Nanobody design against a Flammeovirgaceae tetratricopeptide repeat protein

Target sequence: MSGNNSTDKLAEEFKKVKANIRKLKETGFFKEGIAIINEISKVSFDFDIHVAKNTPEEDLMVLLEDHRQLNYFQLNILAELLMLEGEIYYEMKNYEDSKICHEVALRIFMHIDERDENPYSIDIMDRMTKNMEMLQRIKTEMNK

Starting nanobody: EVQLVESGGGLVQAGGSLRLSCVASGITENIEFMAWYRQPPGNERDWVATILGRFTVYADSVKGRFTVSRDNAKNTLYLQMNSLEPEDTATYYCWDIGNKIWGQGTLVTVSS

Computed backbone of the complex, before any changes:
């Protein structure tokens, strides 16, 4: 199944969204970036991203997949939103919130990777690697 | 060359309404990623609202009173301002975030 369905439209939209959120980060518009990230999650998934960040690791995928019934495409976008939010918090030097964002994002990508039968593939290994690199950088900053 | 021109400012009584327009001209493909900011007299420029595609977010001080909308056919961004308060008095600017271009501003004065 392919073509310009709602999944393809959202994927195209999200590519532009990622680029623009990164521009907000690069130019110091942090609160605008965080506000937009939260709004995307609410509008696209009817889901408050803060709930994912406050859910214990062992319960996270039960919440997201079983209760909220997010499919792998939606889980990928949510994880990428968390990565972007974590990057913004890092630039703000808010390492605690940055760490939480990247930990939750990594957990979601690991879940998708374990079940990678989706023909609409995303480079999950690259995303996982970037999250692990950020968590190491955050650990270094927090030990100073 | 991309240019942004705000209009629709003026004097309005507290409790009143006003609609600002920001017309984009030049090479901007679509007005996808825009914001409204305002600068009260003698103060720094404050964020008002941001639109990115179909997503809109607002500063707490204007949430519920202000609405951003867009007409892509006219390359125009709108700010509908309702229940205006004297504290809303400011020069309002539109901002094209992608191109890092500001408009010249339009003055809104809210009288008590």
């Amino acid at each position: 199944m392919s073509g310009n369905n709602s999944t393809d439209k959202l994927a195209e939209e999200f590519k532009k969204v990622k680029a623009n959120i990164r521009k907000l980060k690069e130019t110091g518009f942090f609160k605008e970036g965080i506000a937009i990230i939260n709004e995307i999650s609410k509008v696209s998934f009817d889901f408050d991203i803060h709930v994912a960040k406050n859910t214990p690791e062992e319960d996270l995928m039960v919440l997201l997949e079983d209760h909220r019934q997010l499919n792998y495409f939606q889980l990928n976008i949510l994880a990428e939103l968390l990565m972007l939010e974590g990057e913004i918090y890092y630039e703000m030097k808010n390492y605690e919130d940055s760490k939480i964002c990247h930990e939750v994002a990594l957990r979601i990508f690991m879940h998708i990777d374990e079940r990678d039968e989706n023909p609409y593939s995303i480079d999950i290994m690259d995303r996982m690697t970037k999250n692990m690199e950020m968590l190491q950088r955050i650990k270094t900053e927090m030990n100073k | 060359e991309v240019q942004l021109v705000e209009s629709g400012g003026g004097l309005v009584q507290a409790g009143g309404s006003l609609r600002l327009s920001c017309v984009a001209s030049g090479i901007t493909e679509n007005i996808e990623f825009m914001a409204w900011y305002r600068q009260p007299p003698g103060n720094e420029r404050d964020w008002v609202a941001t639109i990115l595609g179909r997503f809109t977010v607002y500063a707490d001080s204007v949430k519920g009173r202000f609405t951003v909308s867009r007409d892509n056919a006219k390359n125009t961004l709108y700010l509908q301002m309702n229940s205006l308060e004297p504290e809303d008095t400011a020069t309002y600017y539109c901002w094209d975030i992608g191109n890092k271009i500001w408009g010249q501003g339009t003055l809104v004065t809210v009288s008590s």

The site is a mostly helical face of the target. Binder CDR2 covers target Val17, Ile36, Ile40 and Val43, with Glu13 alongside. Binder CDR1 meets Asn20 and Leu24, while CDR3 and the framework flank the target's loop residue Phe29. Numbering is sequential along each chain, with no antibody scheme. All structures and binding outcomes here are computed, and none comes from experiment.

Mutations always refer to the binder, and the residues they contact belong to the target. The starting nanobody is the first lead.

The first candidate is Glu32→Lys + Thr50→Ser + Arg54→Leu + Val57→Phe. Binder Glu32 grazes Lys16, Thr50 rests on Ile36, Arg54 forms a salt bridge with Glu13, and Val57 touches Ala35, Ile36 and Glu39. Should the binder carry these mutations, its predicted affinity falls sharply. No reliable pose emerges, and no single mutation can be blamed.

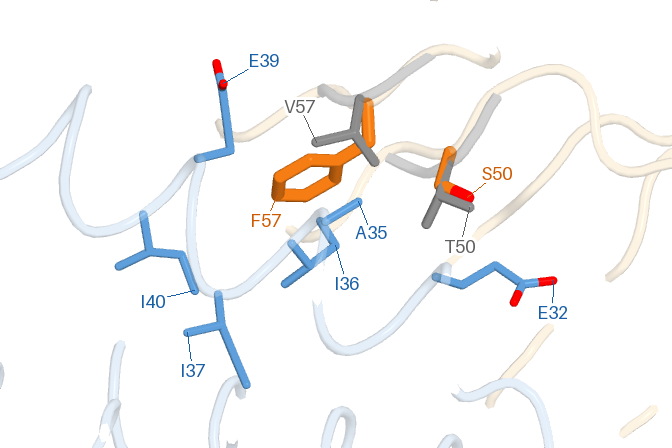
Val57→Phe and Thr50→Ser overlaid on the earlier pose near target Ala35, Ile36 and Glu39, with old side chains gray, new ones orange and target residues blue. These views use one predicted model apiece and draw its polar contacts as dashes; the discussion ignores those that don't recur across predictions.

Arg54→Tyr alone replaces the salt-bridge partner of Glu13. The model suggests that this leaves affinity lower than before. Tyrosine still lies against Glu13 but is neutral, so the missing charge pair is the likely cost.

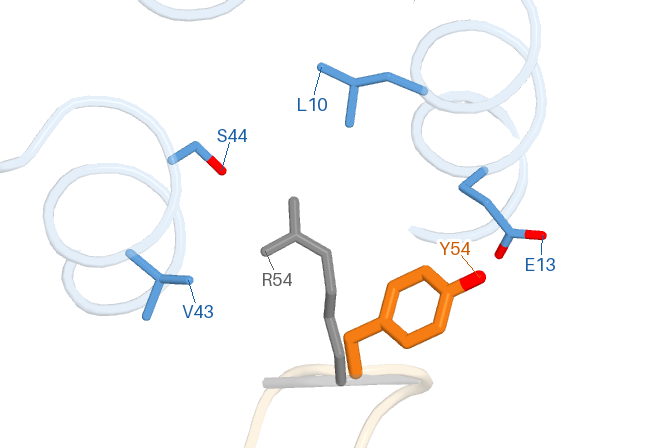
Arg54→Tyr beside target Leu10, Glu13, Val43 and Ser44.

Lys100→Glu reverses a CDR3 charge that only brushes Thr27. The binder bearing it is predicted to engage more tightly and becomes the current lead. Glu100 packs against Lys23 and Thr27 and forms a salt bridge with Lys23, probably turning repulsion between lysines into attraction.

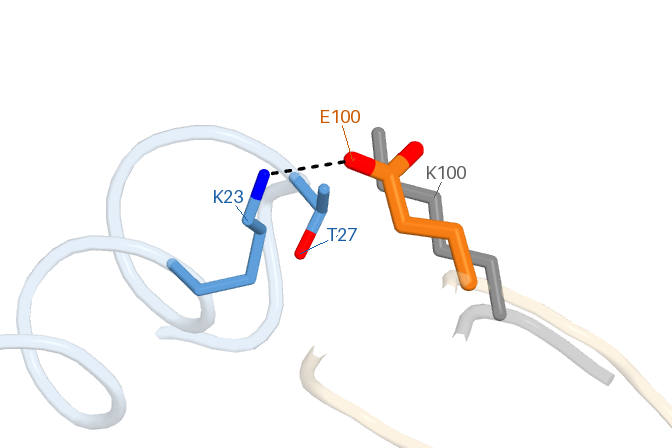
Lys100→Glu with target Lys23 and Thr27.

Next comes Leu52→Phe + Phe55→Ser + Thr56→Phe + Glu100→Lys. Leu52 contacts Val17, Asn20, Ile21 and Ile36, Phe55 covers Val17, Ile36, Ile40 and Val43, Thr56 skims Ile36 and Glu39, and Glu100 pairs with Lys23. With these mutations, computed affinity drops steeply. The complex has no dependable pose, plausibly because a hydrophobic anchor and a salt bridge go together.

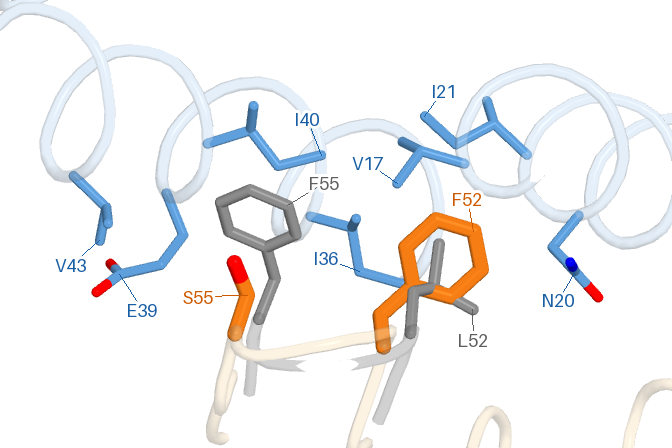
Leu52→Phe and Phe55→Ser among target Val17, Ile36, Ile40 and Val43.

Glu32→Asp shortens a binder side chain with no stable contact in the current lead. The model leaves affinity about where it was, and the mutation is not kept. Aspartate preserves the charge and likewise finds no lasting partner.

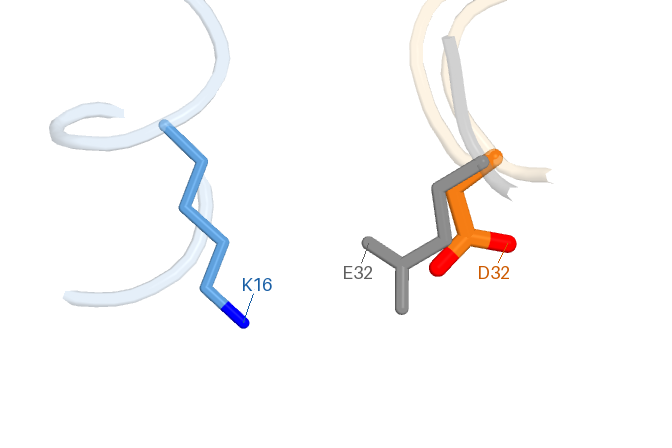
Glu32→Asp near target Lys16.

Phe33→Tyr + Arg54→Thr + Glu100→Tyr alters a ring lying on Lys16 and Asn20, plus the partners of Glu13 and Lys23. This candidate is predicted to engage far less tightly than the current lead. Tyr33 keeps the old contacts, Thr54 hydrogen-bonds to Glu13, and Tyr100 touches only Thr27. Both salt bridges are gone, and hydrogen bonds apparently do not compensate.

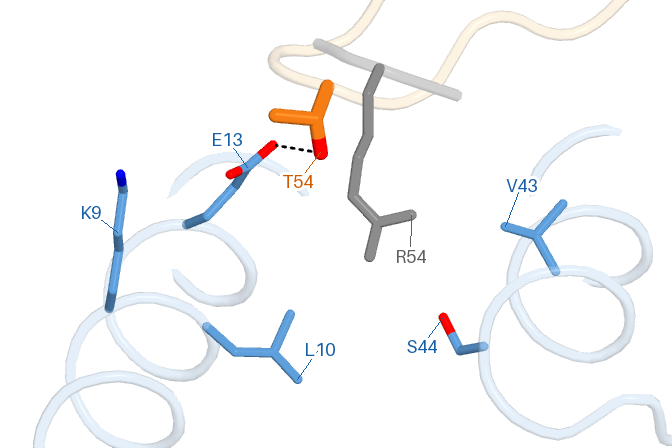
Arg54→Thr beside target Lys9, Leu10 and Glu13.

Phe33→Tyr + Leu52→Phe + Phe55→Trp enlarges the residue on Lys16 and Asn20 and the two covering the hydrophobic patch around Val17. Should the binder carry all three, its expected affinity holds steady, and the lead stays. Tyr33 and Phe52 retain their predecessors' contacts, Trp55 trades Ile36 for Glu39, and binder Glu32 pairs with Lys16. The patch seems to accept extra aromatic bulk without rewarding it.

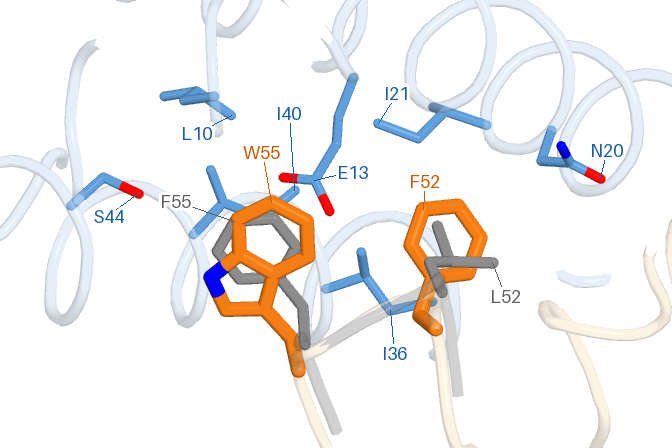
Phe55→Trp and Leu52→Phe near target Asn20, Ile21, Ile36 and Ile40.

Arg54→Asn + Val57→Thr + Glu100→Tyr replaces the partners of Glu13 and Lys23, and the valine on Ala35, Ile36 and Glu39. The model suggests much lower affinity. It gives no credible pose, and again the loss of both charge pairs is a likely cause.

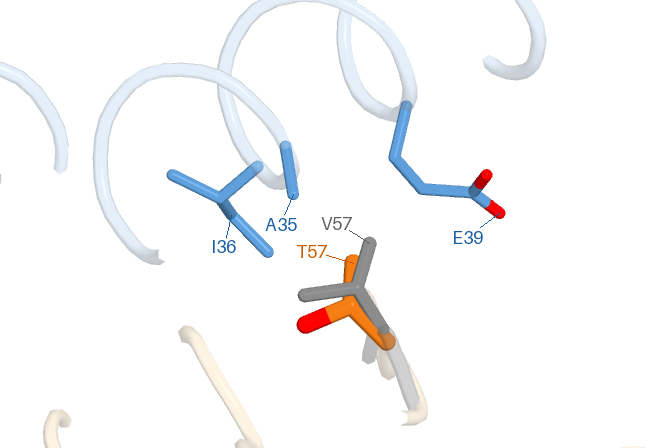
Val57→Thr overlaid on the earlier pose by target Ala35, Ile36 and Glu39.

Leu52→Tyr changes the leucine seated among Val17, Asn20, Ile21 and Ile36. The binder bearing it is predicted to hold the target far more loosely. Tyr52 keeps Val17 and hydrogen-bonds to Asn20 but loses both isoleucines. Since phenylalanine was tolerated alongside other mutations, the hydroxyl probably suits this hydrophobic spot poorly.

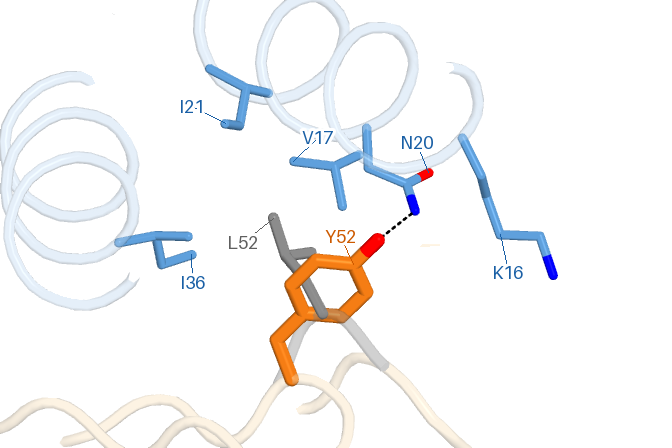
Leu52→Tyr among target Val17, Asn20, Ile21 and Ile36.

Phe33→Tyr + Leu52→Ala + Phe55→Val + Thr56→Ser changes the ring on Lys16 and Asn20, both residues over the Val17 patch, and a threonine at its rim. With this set, predicted affinity falls a long way. The binder moves to another surface, around target Leu106, Met110 and Met132. Shrinking positions 52 and 55 together may leave too little to cover the original patch.

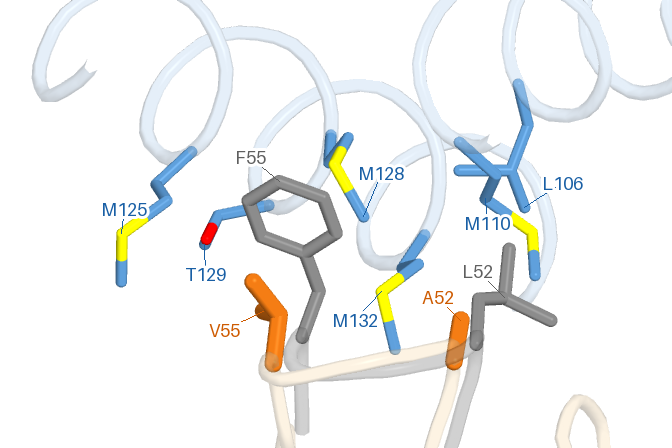
Phe55→Val and Leu52→Ala, with the old binder overlaid on the new pose, near target Leu106, Met110, Met128 and Met132.

Gly98→Ile adds a branched side chain where glycine grazes Asn20 and Lys23. The model puts affinity lower than before. Isoleucine makes the same faint contacts, while neighboring Ile97 loses Lys23. The bulk may disturb the loop, though the contacts do not settle this.

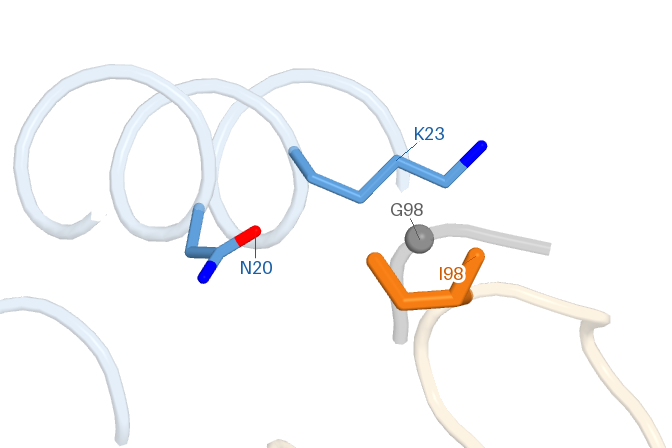
Gly98→Ile near target Asn20 and Lys23.

Asn30→Pro + Glu32→Asp + Gly53→Leu + Ile97→Gln changes three residues without stable contacts and an isoleucine on Lys23 and Leu24. This candidate is predicted to engage more tightly and becomes the current lead. Pro30 makes no lasting contact, Asp32 forms a salt bridge with Lys16, and Leu53 reaches Glu13 and Lys16. Gln97 packs against Leu24 and Phe29 and hydrogen-bonds to Thr27, which seems to suit this partly polar edge. Credit cannot be divided, although Asp32 alone made little difference earlier.

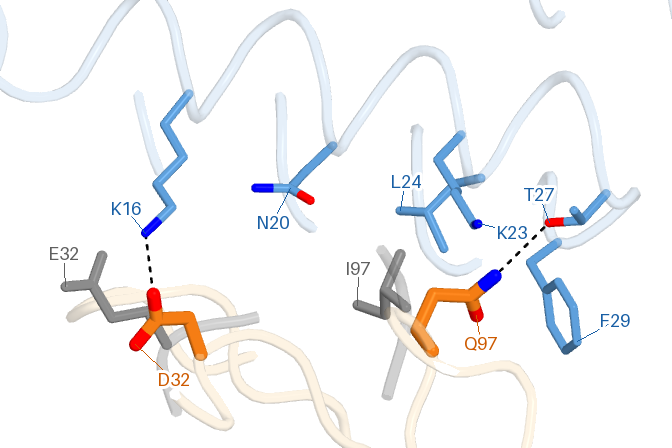
Ile97→Gln and Glu32→Asp with target Lys16, Leu24, Thr27 and Phe29.

Leu53→Ala trims the side chain lying on Glu13 and Lys16. Should the binder carry it, computed affinity is essentially unchanged, and Leu53 stays. Alanine only brushes Glu13, so the leucine's packing probably contributes little.

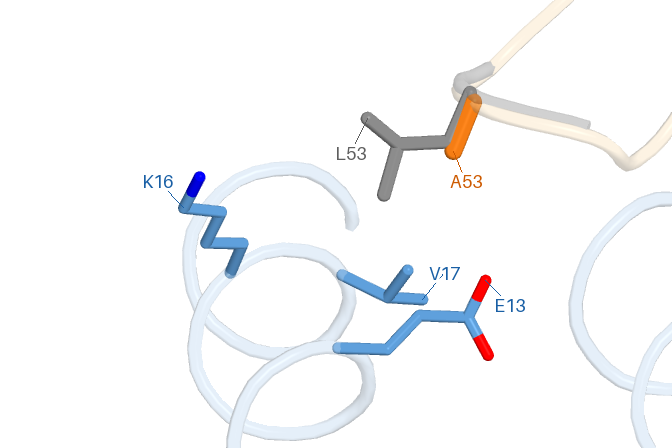
Leu53→Ala near target Glu13, Lys16 and Val17.

Thr56→Ser removes a methyl group from a residue that skims Glu39. The model leaves affinity about level, and Thr56 is retained. Serine makes the same marginal contact, as expected at the rim of an interface.

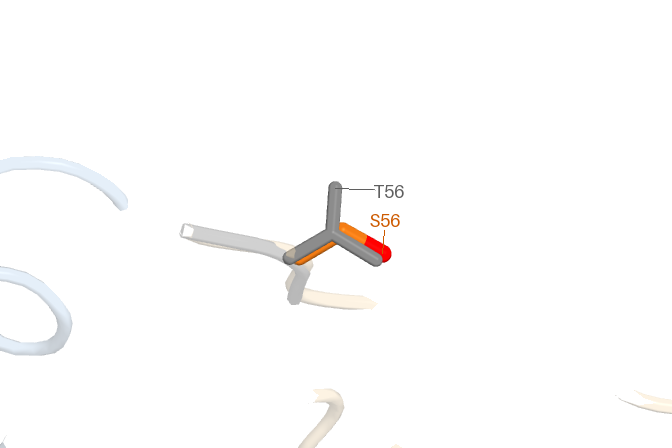
Thr56→Ser, with no target residue close enough to draw.

Asp32→Glu + Leu52→Lys + Arg54→Trp + Thr56→Asp alters the partners of Lys16 and Glu13, the leucine on Asn20 and Ile36, and the threonine near Glu39. This binder is predicted to engage far less tightly than the current lead. No trustworthy pose results. A charge in the hydrophobic patch and the loss of Arg54 are both plausible causes.

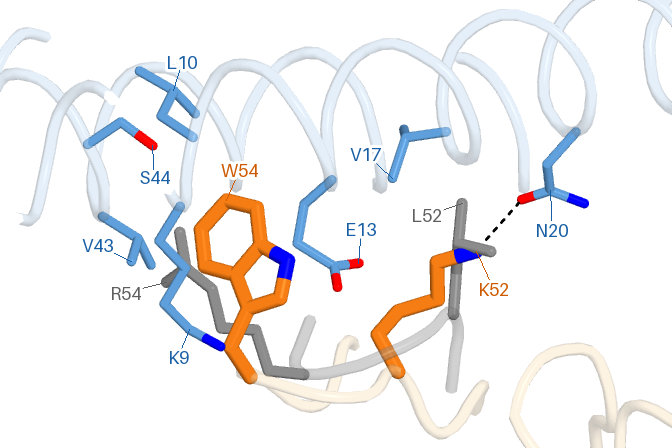
Arg54→Trp and Leu52→Lys near target Glu13, Val17 and Asn20.

Phe33→Leu + Phe55→Tyr + Val57→Ala changes residues resting, respectively, on Asn20 and Leu24, on Glu39, Ile40 and Val43, and on Ala35, Ile36 and Glu39. With these mutations, predicted affinity rises, making this the current lead. Leu33 keeps its contacts, and Ala57 keeps Ala35 and Ile36. Tyr55 still covers Ile40 and Val43 and adds hydrogen bonds to Glu13 and Ser44. Those bonds may help, but no candidate isolates them.

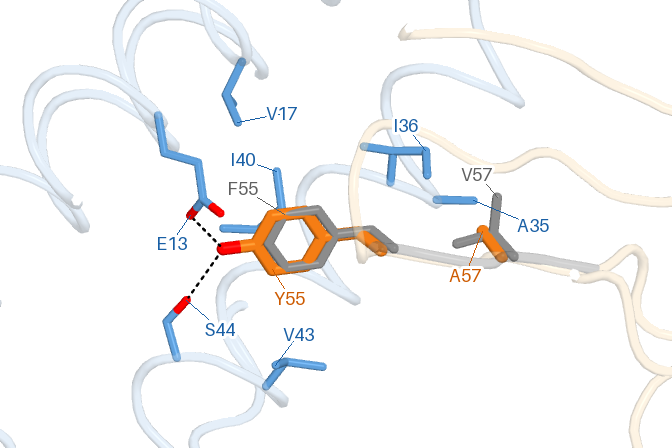
Phe55→Tyr and Val57→Ala with target Glu13, Ala35, Ile36, Ile40 and Ser44.

Ile31→Pro + Tyr55→Phe + Ala57→Thr + Gly98→Asp alters a residue without stable contacts, the tyrosine bonded to Glu13 and Ser44, the alanine on Ala35 and Ile36, and the glycine near Lys23. The model suggests similar affinity, so the lead stands. Phe55 loses the hydrogen bonds, Thr57 reaches Glu39, Asp32 pairs with Lys16, and Gln97 bonds to Asn20 instead of Thr27. Either the hydroxyl of Tyr55 matters little or these gains offset its loss.

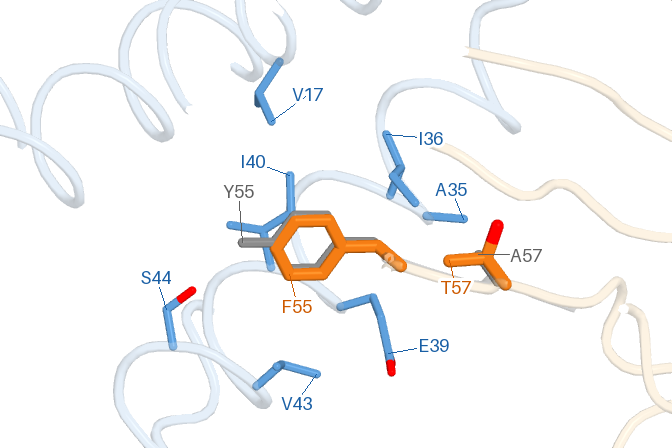
Tyr55→Phe and Ala57→Thr near target Ile36, Glu39, Ile40 and Ser44.

Tyr55→Gln + Ala57→Ile + Trp95→Ser + Glu100→Phe replaces the rings on Ile40 and Phe29, the alanine on Ala35 and Ile36, and the partner of Lys23. The resulting binder is predicted to engage much more weakly. It has no reliable pose, probably because two aromatic contacts and a salt bridge disappear at once.

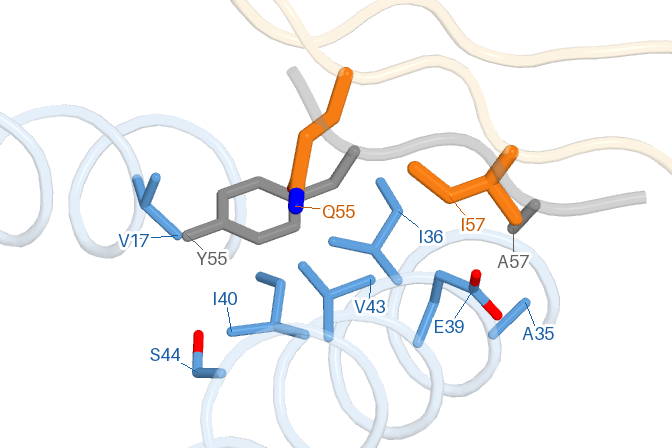
Tyr55→Gln and Ala57→Ile near target Ala35, Ile36, Ile40 and Val43.

The best design overall carries Asn30→Pro + Glu32→Asp + Phe33→Leu + Gly53→Leu + Phe55→Tyr + Val57→Ala + Ile97→Gln + Lys100→Glu. It is predicted to bind far better than the start, with a confidently modelled interface.

Final nanobody: EVQLVESGGGLVQAGGSLRLSCVASGITEPIDLMAWYRQPPGNERDWVATILLRYTAYADSVKGRFTVSRDNAKNTLYLQMNSLEPEDTATYYCWDQGNEIWGQGTLVTVSS

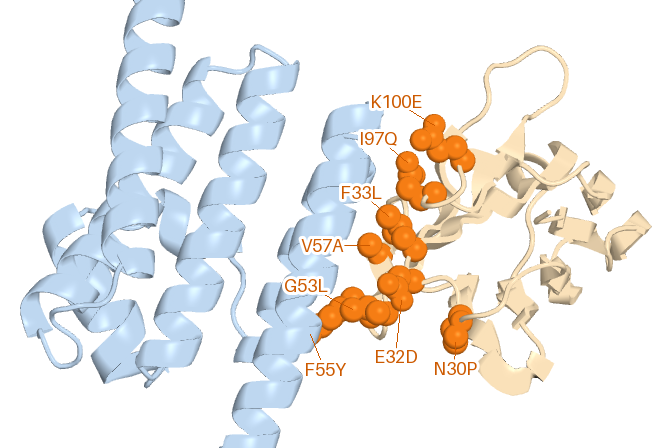
The whole final complex, with the target pale blue, the binder pale orange and side chains that differ from the start as orange spheres.

Against this target, the predictions favor hydrophobic packing flanked by complementary charges. Single mutations support arginine at binder position 54, facing target Glu13, and glutamate at 100, facing Lys23. Position 52 suits leucine, or possibly phenylalanine, against Ile36, and position 55 suits an aromatic ring over Ile40 and Val43. Leu33, Ala57 and Gln97 fit well but arrived only in combinations, while positions 53 and 56 tolerate smaller side chains. Binder Tyr37, Trp47 and Trp95 hold the region around target Phe29 and Glu32, though none was tested alone. The predictions argue against removing either salt bridge, putting tyrosine or a charge at 52, shrinking 52 and 55 together, and placing isoleucine at 98.